# Varying a minibinder against an Ead/Ea22-like family protein

Target, an Ead/Ea22-like family protein: MSINKGEPMSNIDKQALLGADKHANQHRLSRLIIEANSAELRAIAEAVEQYTDQLIAALADSEKRIAELESKLSKPVLLPKTNGYWTEQEKAYEEAITLAKRQVRLAGFSVEDM

Starting minibinder: SSIAEMIERLNKLLDKAIAKIKRAAAANEEEEEEEERERERERERAARRAGGITPKEAARAIDIMRDIQRTFNSL

The predicted pose of the binder on its target:
């Protein structure tokens, strides 16, 4: 038994292979149900198909919700636009906005002008 | 927790399904120990006419269920 073998596959490659395997499994299972000569075999295979369909749907829903959350977190934070031709008093405001933009970016978000 | 629980239940379902298929297929072969090559062909045909599970169907179904098991256990 070897523990040291293994090349890590990328997450995208692993997800593509798992998706293709799930599809192939469901196709073979559907064919088995259609071609079964035995009512007992058909009933067993239908129960397996029903449960695996539910599991596949739950996985797809979970992946969709994760993608939605990641998309929401990637949206830029809106902060005021700065113009640059201001009085001395207004210069402090623009410097504060610039510093705020820097801190938001350091926290891992993108920034866009309002 | 929900997906892991579903996979555990799937594994139990598949184990039961494989056991049932093996039992049903084995019912066709359990009796005699004489020379039976000719009679095994008759048993296969009789099982098909009676609506039973043939040895070929059982092997195919078990392969499919083990592939399903392998796919979900790799998650």
């Amino acid at each position: 038994m070897s523990i040291n073998k293994g090349e890590p596959m990328s997450n995208i490659d692993k997800q593509a292979l798992l998706g293709a395997d799930k599809h192939a499994n469901q196709h073979r299972l559907s064919r088995l149900i259609i071609e079964a000569n035995s009512a007992e075999l058909r009933a067993i295979a239908e129960a397996v198909e029903q449960y695996t369909d539910q599991l596949i749907a739950a996985l797809a829903d979970s992946e969709k919700r994760i993608a939605e959350l990641e998309s929401k977190l990637s949206k830029p934070v809106l902060l005021p636009k700065t113009n640059g031709y201001w009085t001395e008093q207004e210069k402090a405001y623009e410097e504060a906005i610039t510093l705020a933009k820097r801190q938001v970016r350091l926290a891992g978000f993108s920034v866009e002008d309002m | 927790s929900s997906i892991a629980e579903m996979i555990e239940r799937l594994n139990k379902l598949l184990d039961k399904a494989i056991a049932k298929i093996k039992r049903a297929a084995a019912a066709n072969e359990e009796e005699e120990e004489e020379e039976e090559r000719e009679r095994e062909r008759e048993r296969e045909r009789a099982a098909r006419r009676a609506g039973g599970i043939t040895p070929k169907e059982a092997a195919r179904a078990i392969d499919i269920m083990r592939d399903i098991q392998r796919t979900f256990n790799s998650l």

All structures and binding effects here were computed rather than measured, and could be mistaken.

## 1. Arg60 to Phe and Ser74 to Asn

For this variant, the predicted strength of binding held steady, and the starting design remained the running best. On the binder's third helix, Phe60 still lay against target Leu32, but gave up arginine's salt bridge to Glu35 and its like-charge approach to Arg31, changes that may have offset each other. Binder Ser74 had grazed target Leu18, whereas Asn74 made no lasting contact.

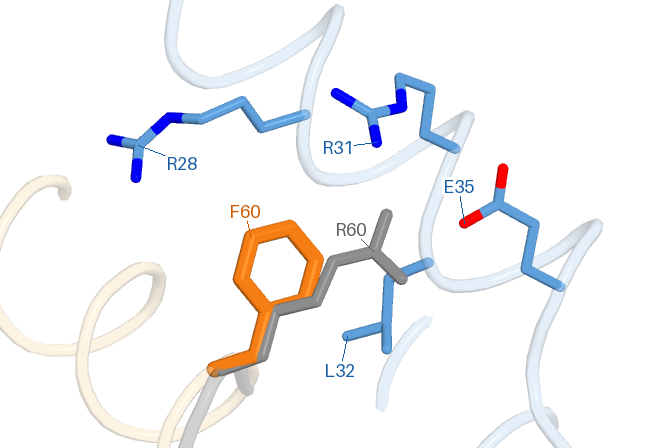
Binder Arg60 (old side chain, gray) to Phe (new, orange), with target Arg28, Arg31, Leu32 and Glu35 in blue. Here and below, any dashes link polar atoms that lie close in one sampled model; the text counts only contacts that most of the models share.

## 2. Glu57 to Arg

Against the target, the Arg57 form was predicted to perform worse than the running best. Glu57, on the third helix, had hydrogen-bonded to the backbone of target Asn37 and rested on Leu41. The variant could not be placed reliably, perhaps because arginine cannot accept a hydrogen bond as a carboxylate does.

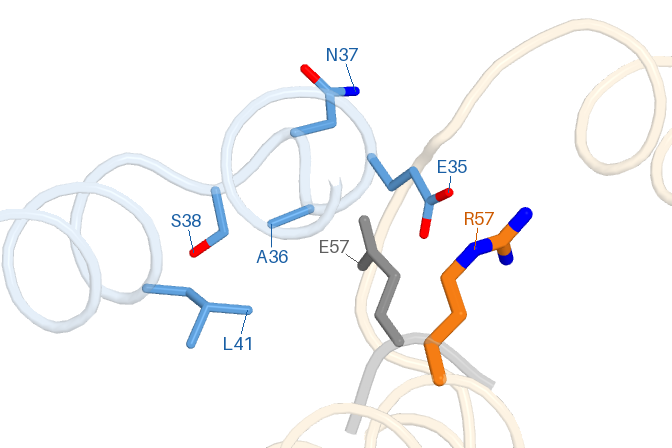
Glu57 to Arg, with target Glu35, Ala36, Asn37, Ser38 and Leu41.

## 3. Lys16 to Glu and Gly52 to Leu

Taken together, these substitutions appeared to disfavor predicted binding. Lys16, on the binder's first helix, had no consistent partner, while Gly52, in a loop, had brushed target Asn37 and Ser38. The variant's placement was uncertain, and the two effects could not be separated.

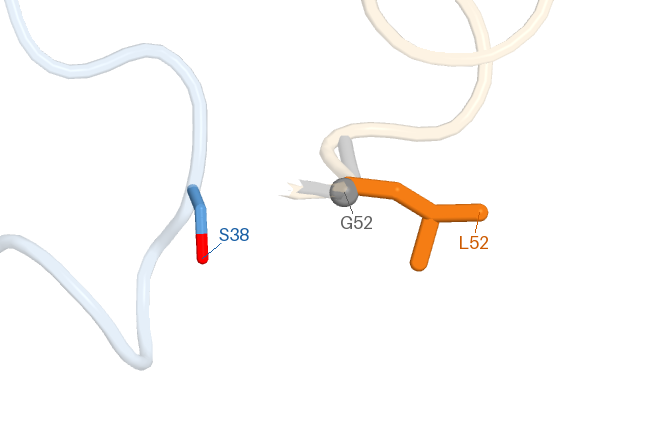
Gly52 to Leu, with target Ser38.

## 4. Asp63 to Ser

With Ser63, predicted binding improved, and the variant became the running best. Despite its complementary charge, the third-helix aspartate had only skimmed target Arg28, whereas serine formed a hydrogen bond to it. A small hydroxyl group may have fitted better beside an arginine already paired with binder Asp67.

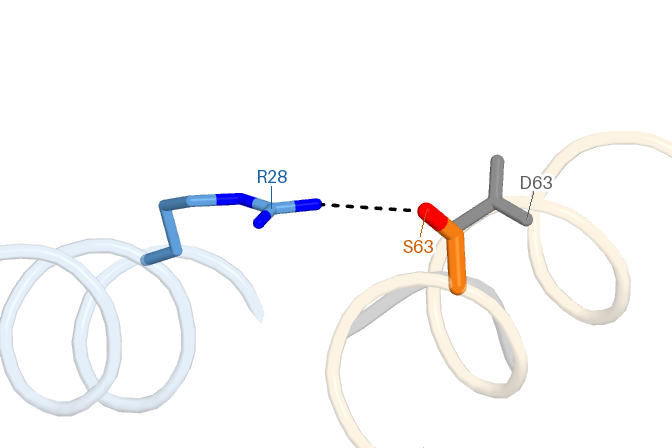
Asp63 to Ser, with target Arg28.

## 5. Ile68 to Trp

For the Trp68 variant, the predicted strength of binding shrank. Isoleucine, on the third helix, had sat against target Asn25, and tryptophan additionally reached Lys22, Gln26, Thr52 and Ile56. Wider contact thus brought no benefit, possibly because the bulky ring crowded a largely polar patch.

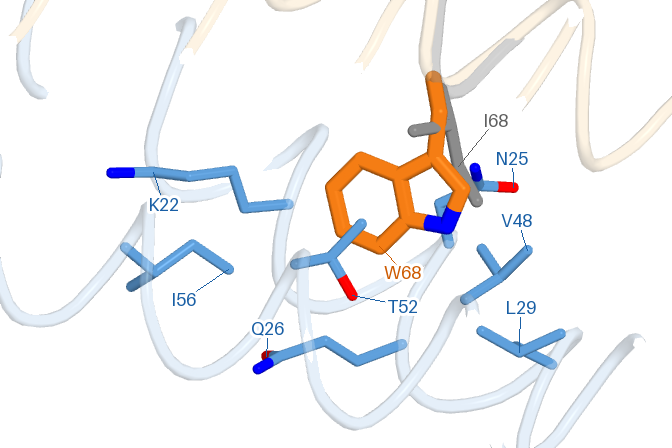
Ile68 to Trp, with target Lys22, Asn25, Gln26, Leu29, Val48, Thr52 and Ile56.

## 6. Gly51 to Arg and Glu57 to Gln

This form was expected to perform worse against the target than the running best. Gly51, in the binder's loop, had lightly touched target Asn37, Ser38 and Ala39, while Glu57 had held the Asn37 backbone. No dependable complex emerged. Either the added bulk at 51 or the lost charge at 57 could have been responsible.

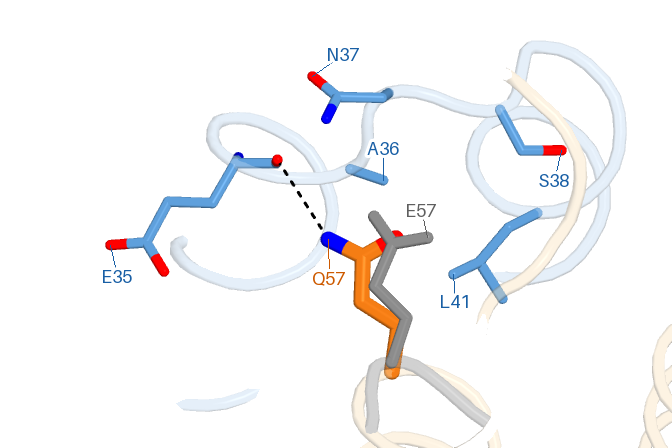
Glu57 to Gln, with target Glu35, Ala36, Asn37, Ser38 and Leu41.

## 7. Phe72 to Leu

Taken on its own, Phe72 to Leu appeared to disfavor binding in the model. Late in the third helix, the ring had nestled against target Lys22, Leu55, Ile56 and Leu59, but leucine only grazed Leu55. Target Tyr51 also lost its backbone hydrogen bond with binder Met6 and its packing with binder Leu13. Leucine was probably too small for the site.

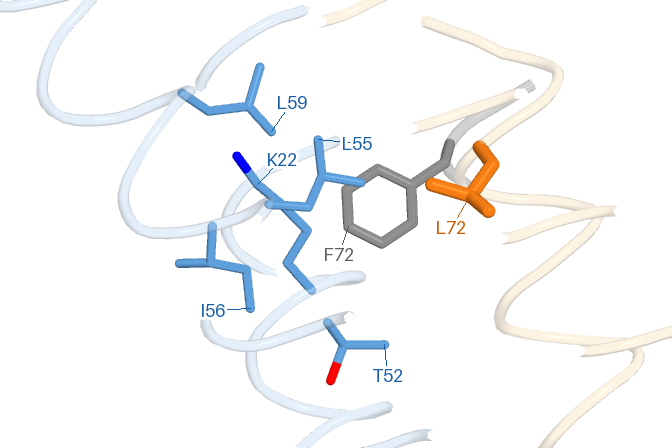
Phe72 to Leu, with target Lys22, Thr52, Leu55, Ile56 and Leu59.

## 8. Ser63 to Met and Phe72 to Tyr

With this pair, predicted binding suffered badly, and the binder's position became uncertain. Methionine removed the hydroxyl that had bonded to target Arg28, while tyrosine added one to the ring beside target Leu55 and Leu59. This variant alone could not show which mattered.

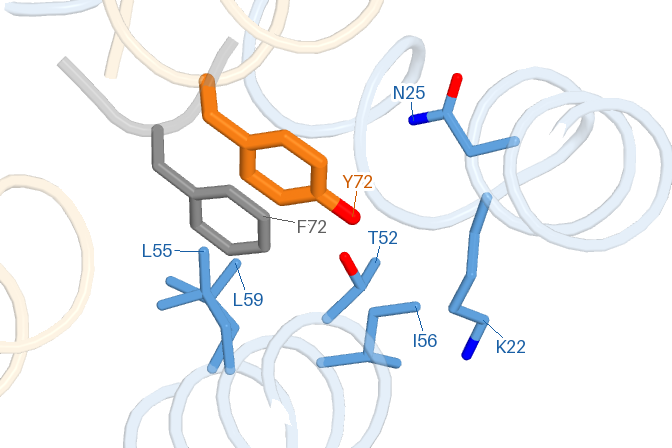
Phe72 to Tyr, with target Lys22, Asn25, Thr52, Leu55, Ile56 and Leu59.

## 9. Glu57 to Asp and Phe72 to Tyr

For this variant, the computed strength of binding grew, and both substitutions entered the running best. The shorter Asp57 kept its charge but lost the hydrogen bond, only brushing target Ala36, Asn37 and Leu41. Tyr72 retained target Lys22, Leu55 and Leu59 but not Ile56, and binder Ala61 came off target Leu32.

These contacts did not explain the gain. Tyrosine was evidently tolerated here, however, which cast suspicion on Met63 in the previous variant.

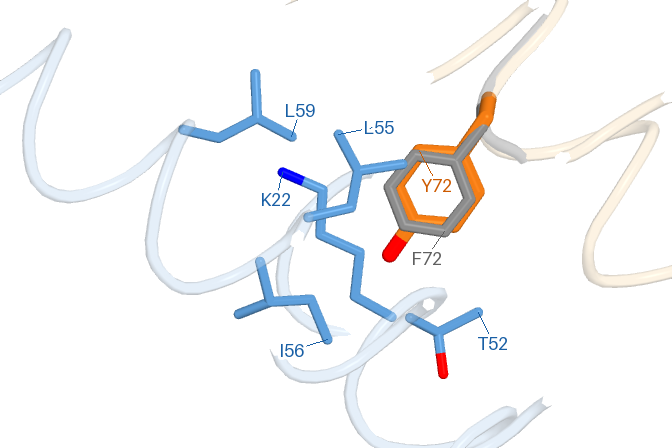
Phe72 to Tyr, with target Lys22, Thr52, Leu55, Ile56 and Leu59.

## 10. Ile53 to Leu and Ser63 to Asn

Against the target, this form was modelled as performing worse than the running best. In the binder's loop, Leu53 kept isoleucine's contact with target Leu41 and added Ser38, while Asn63 merely skimmed target Arg28. Binder Ala61 gained contact with target Leu41, but a backbone hydrogen bond between binder Arg48 and target Asn37 disappeared. Losing serine's hydrogen bond was a plausible cause, though not an isolated one.

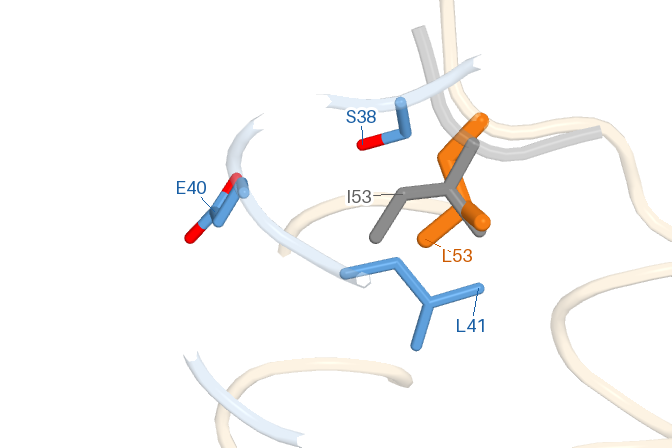
Ile53 to Leu, with target Ser38, Glu40 and Leu41.

## 11. Arg9 to Gln and Met65 to Phe

Together, these substitutions appeared to favor predicted binding, and both joined the running best. Gln9, on the first helix, settled against target Tyr51, and Phe65, on the third, against target Ile44 and Val48. The old side chains had made only glancing contact with those residues. An aromatic ring plausibly suited the hydrophobic patch, but neither substitution was tested alone.

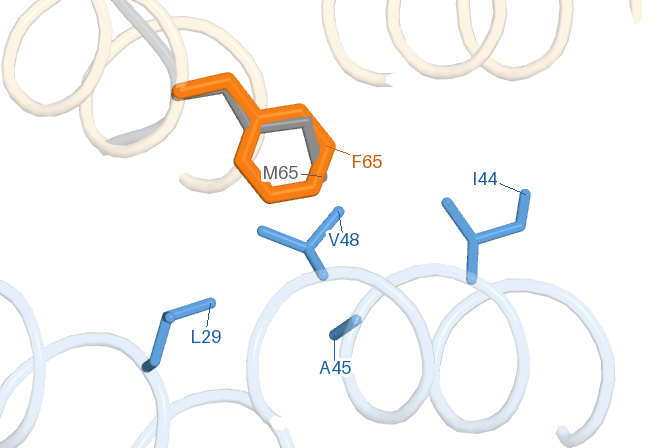
Met65 to Phe, with target Leu29, Ile44, Ala45 and Val48.

## 12. Gly52 to Leu

With Leu52 alone, predicted binding suffered severely. The loop glycine had just touched target Ser38, and the variant found no reliable placement. The loop may have needed glycine's small size or backbone freedom, which would also fit the result of variant 3.

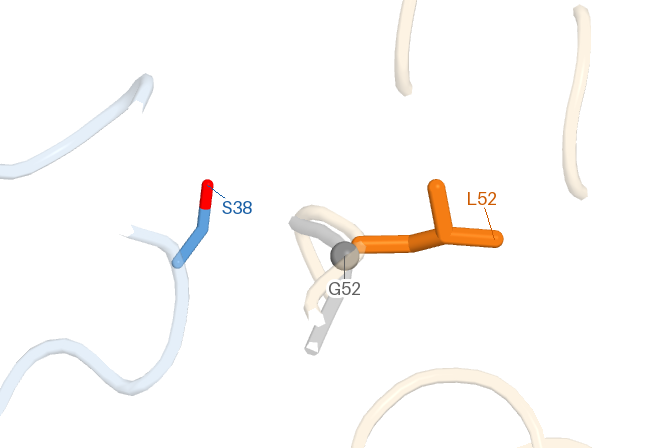
Gly52 to Leu, with target Ser38.

## 13. Ala17 to Ser

For the Ser17 variant, the expected strength of binding persisted, and the running best kept alanine. Both residues, on the first helix, only brushed target Ile44 and Val48, so the added hydroxyl apparently had little to gain or disturb.

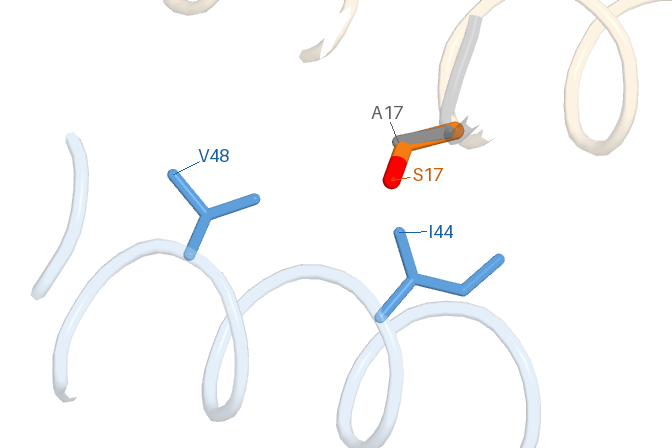
Ala17 to Ser, with target Ile44 and Val48.

## 14. Leu10 to Tyr

Against the target, the Tyr10 form was predicted to perform far worse than the running best. Tyrosine kept the first-helix leucine's contacts with target Tyr51 and Thr52, reached Leu55 and hydrogen-bonded to Thr52. However, binder Met6 no longer packed against target Tyr51, suggesting that the larger ring disturbed a close fit.

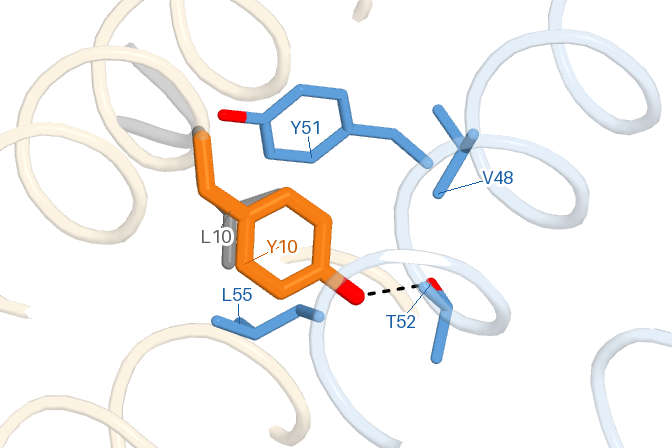
Leu10 to Tyr, with target Val48, Tyr51, Thr52 and Leu55.

## 15. Ala17 to Ser and Pro55 to Phe

In combination, these substitutions appeared to strongly disfavor predicted binding, and the complex could not be modelled with confidence. Ser17, beside target Ile44 and Val48, had been neutral alone, which pointed to binder Phe55. Pro55 had made no regular target contact, but may have helped shape the start of the third helix.

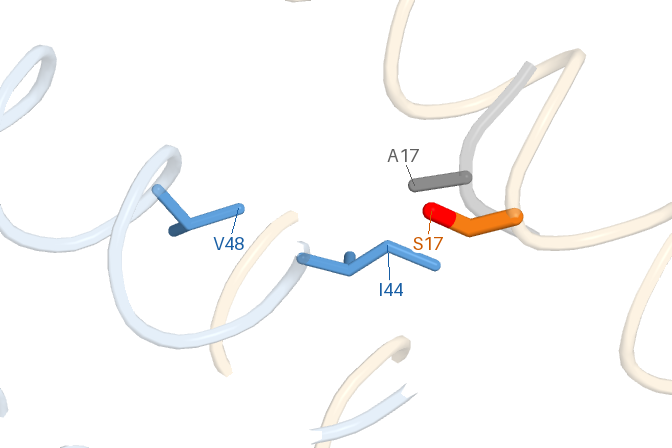
Ala17 to Ser, with target Ile44 and Val48.

## 16. Arg39 to Thr

With Thr39, predicted binding improved, making this variant the running best. Neither arginine nor threonine at this binder loop position stayed in touch with the target, so the contacts offered no explanation.

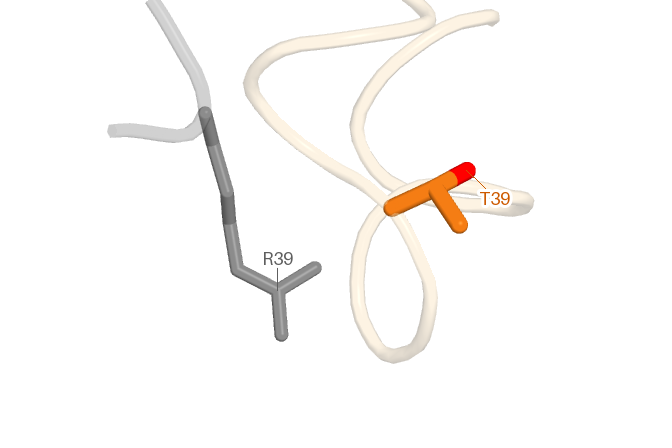
Arg39 to Thr, with the old binder laid onto the new pose and no target residue near enough to draw.

## 17. Ser63 to Val and Phe65 to Lys

For this variant, the predicted strength of binding shrank sharply, and no trustworthy placement was found. Valine could not reproduce serine's hydrogen bond to target Arg28, and lysine put a charge where a ring had covered target Ile44 and Val48. Either or both could have done the damage.

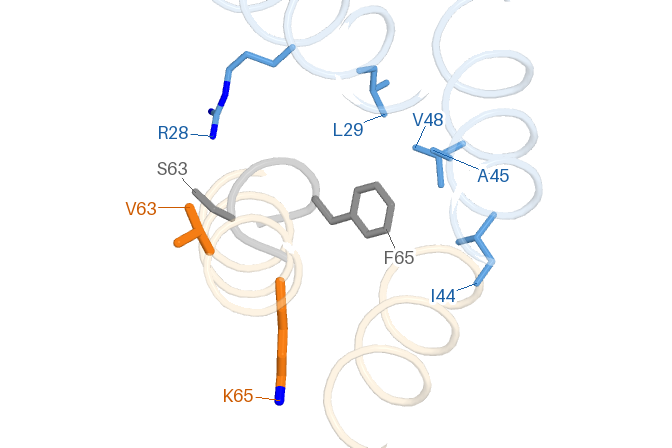
Ser63 to Val and Phe65 to Lys, laid onto the earlier design's pose, with target Arg28, Leu29, Ile44, Ala45 and Val48.

## What the predictions favor

Variant 16 was the best overall, with a confidently modelled interface and far better predicted binding than the start. It carried Arg9 to Gln, Arg39 to Thr, Glu57 to Asp, Asp63 to Ser, Met65 to Phe and Phe72 to Tyr.

Final sequence: SSIAEMIEQLNKLLDKAIAKIKRAAAANEEEEEEEERETERERERAARRAGGITPKDAARAISIFRDIQRTYNSL

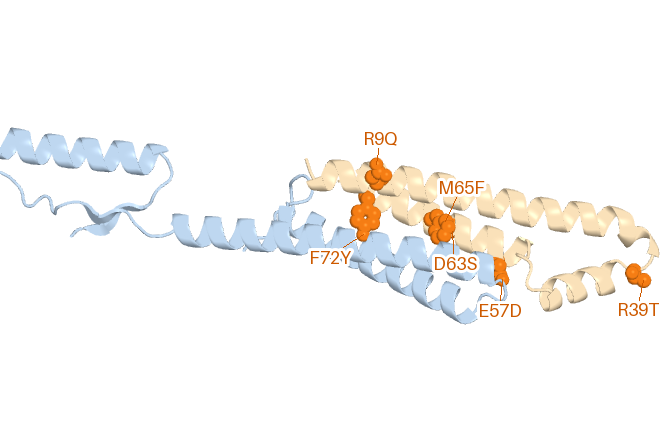
The final complex, with the target pale blue, the binder pale orange and side chains that differ from the start as orange spheres.

The predictions favored hydrophobic cover along the target helix running from Leu41 to Leu59. Binder Ile3, Met6, Ile7, Leu10, Leu13, Leu14, Ile21 and Ile53 supplied much of it. They were joined by aromatic rings at 65, over target Ile44 and Val48, and at 72, against target Leu55 and Leu59.

On the neighboring target helix, the models favored polar partners around binder Ile64, which lay against target Leu29 and Leu32. Binder Ser63 and Asp67 engaged target Arg28, and binder Thr71 bonded to target Asn25. Binder Arg60 paired with target Glu35, though it seemed replaceable.

The predictions also supported keeping an acidic residue at binder position 57, glycine at 52 and probably proline at 55. They argued against leucine at 72 and, from paired substitutions only, against replacing Ser63. Above all, extra contact did not guarantee a better fit: oversized rings at 10 and 68 touched more of the target yet weakened predicted binding.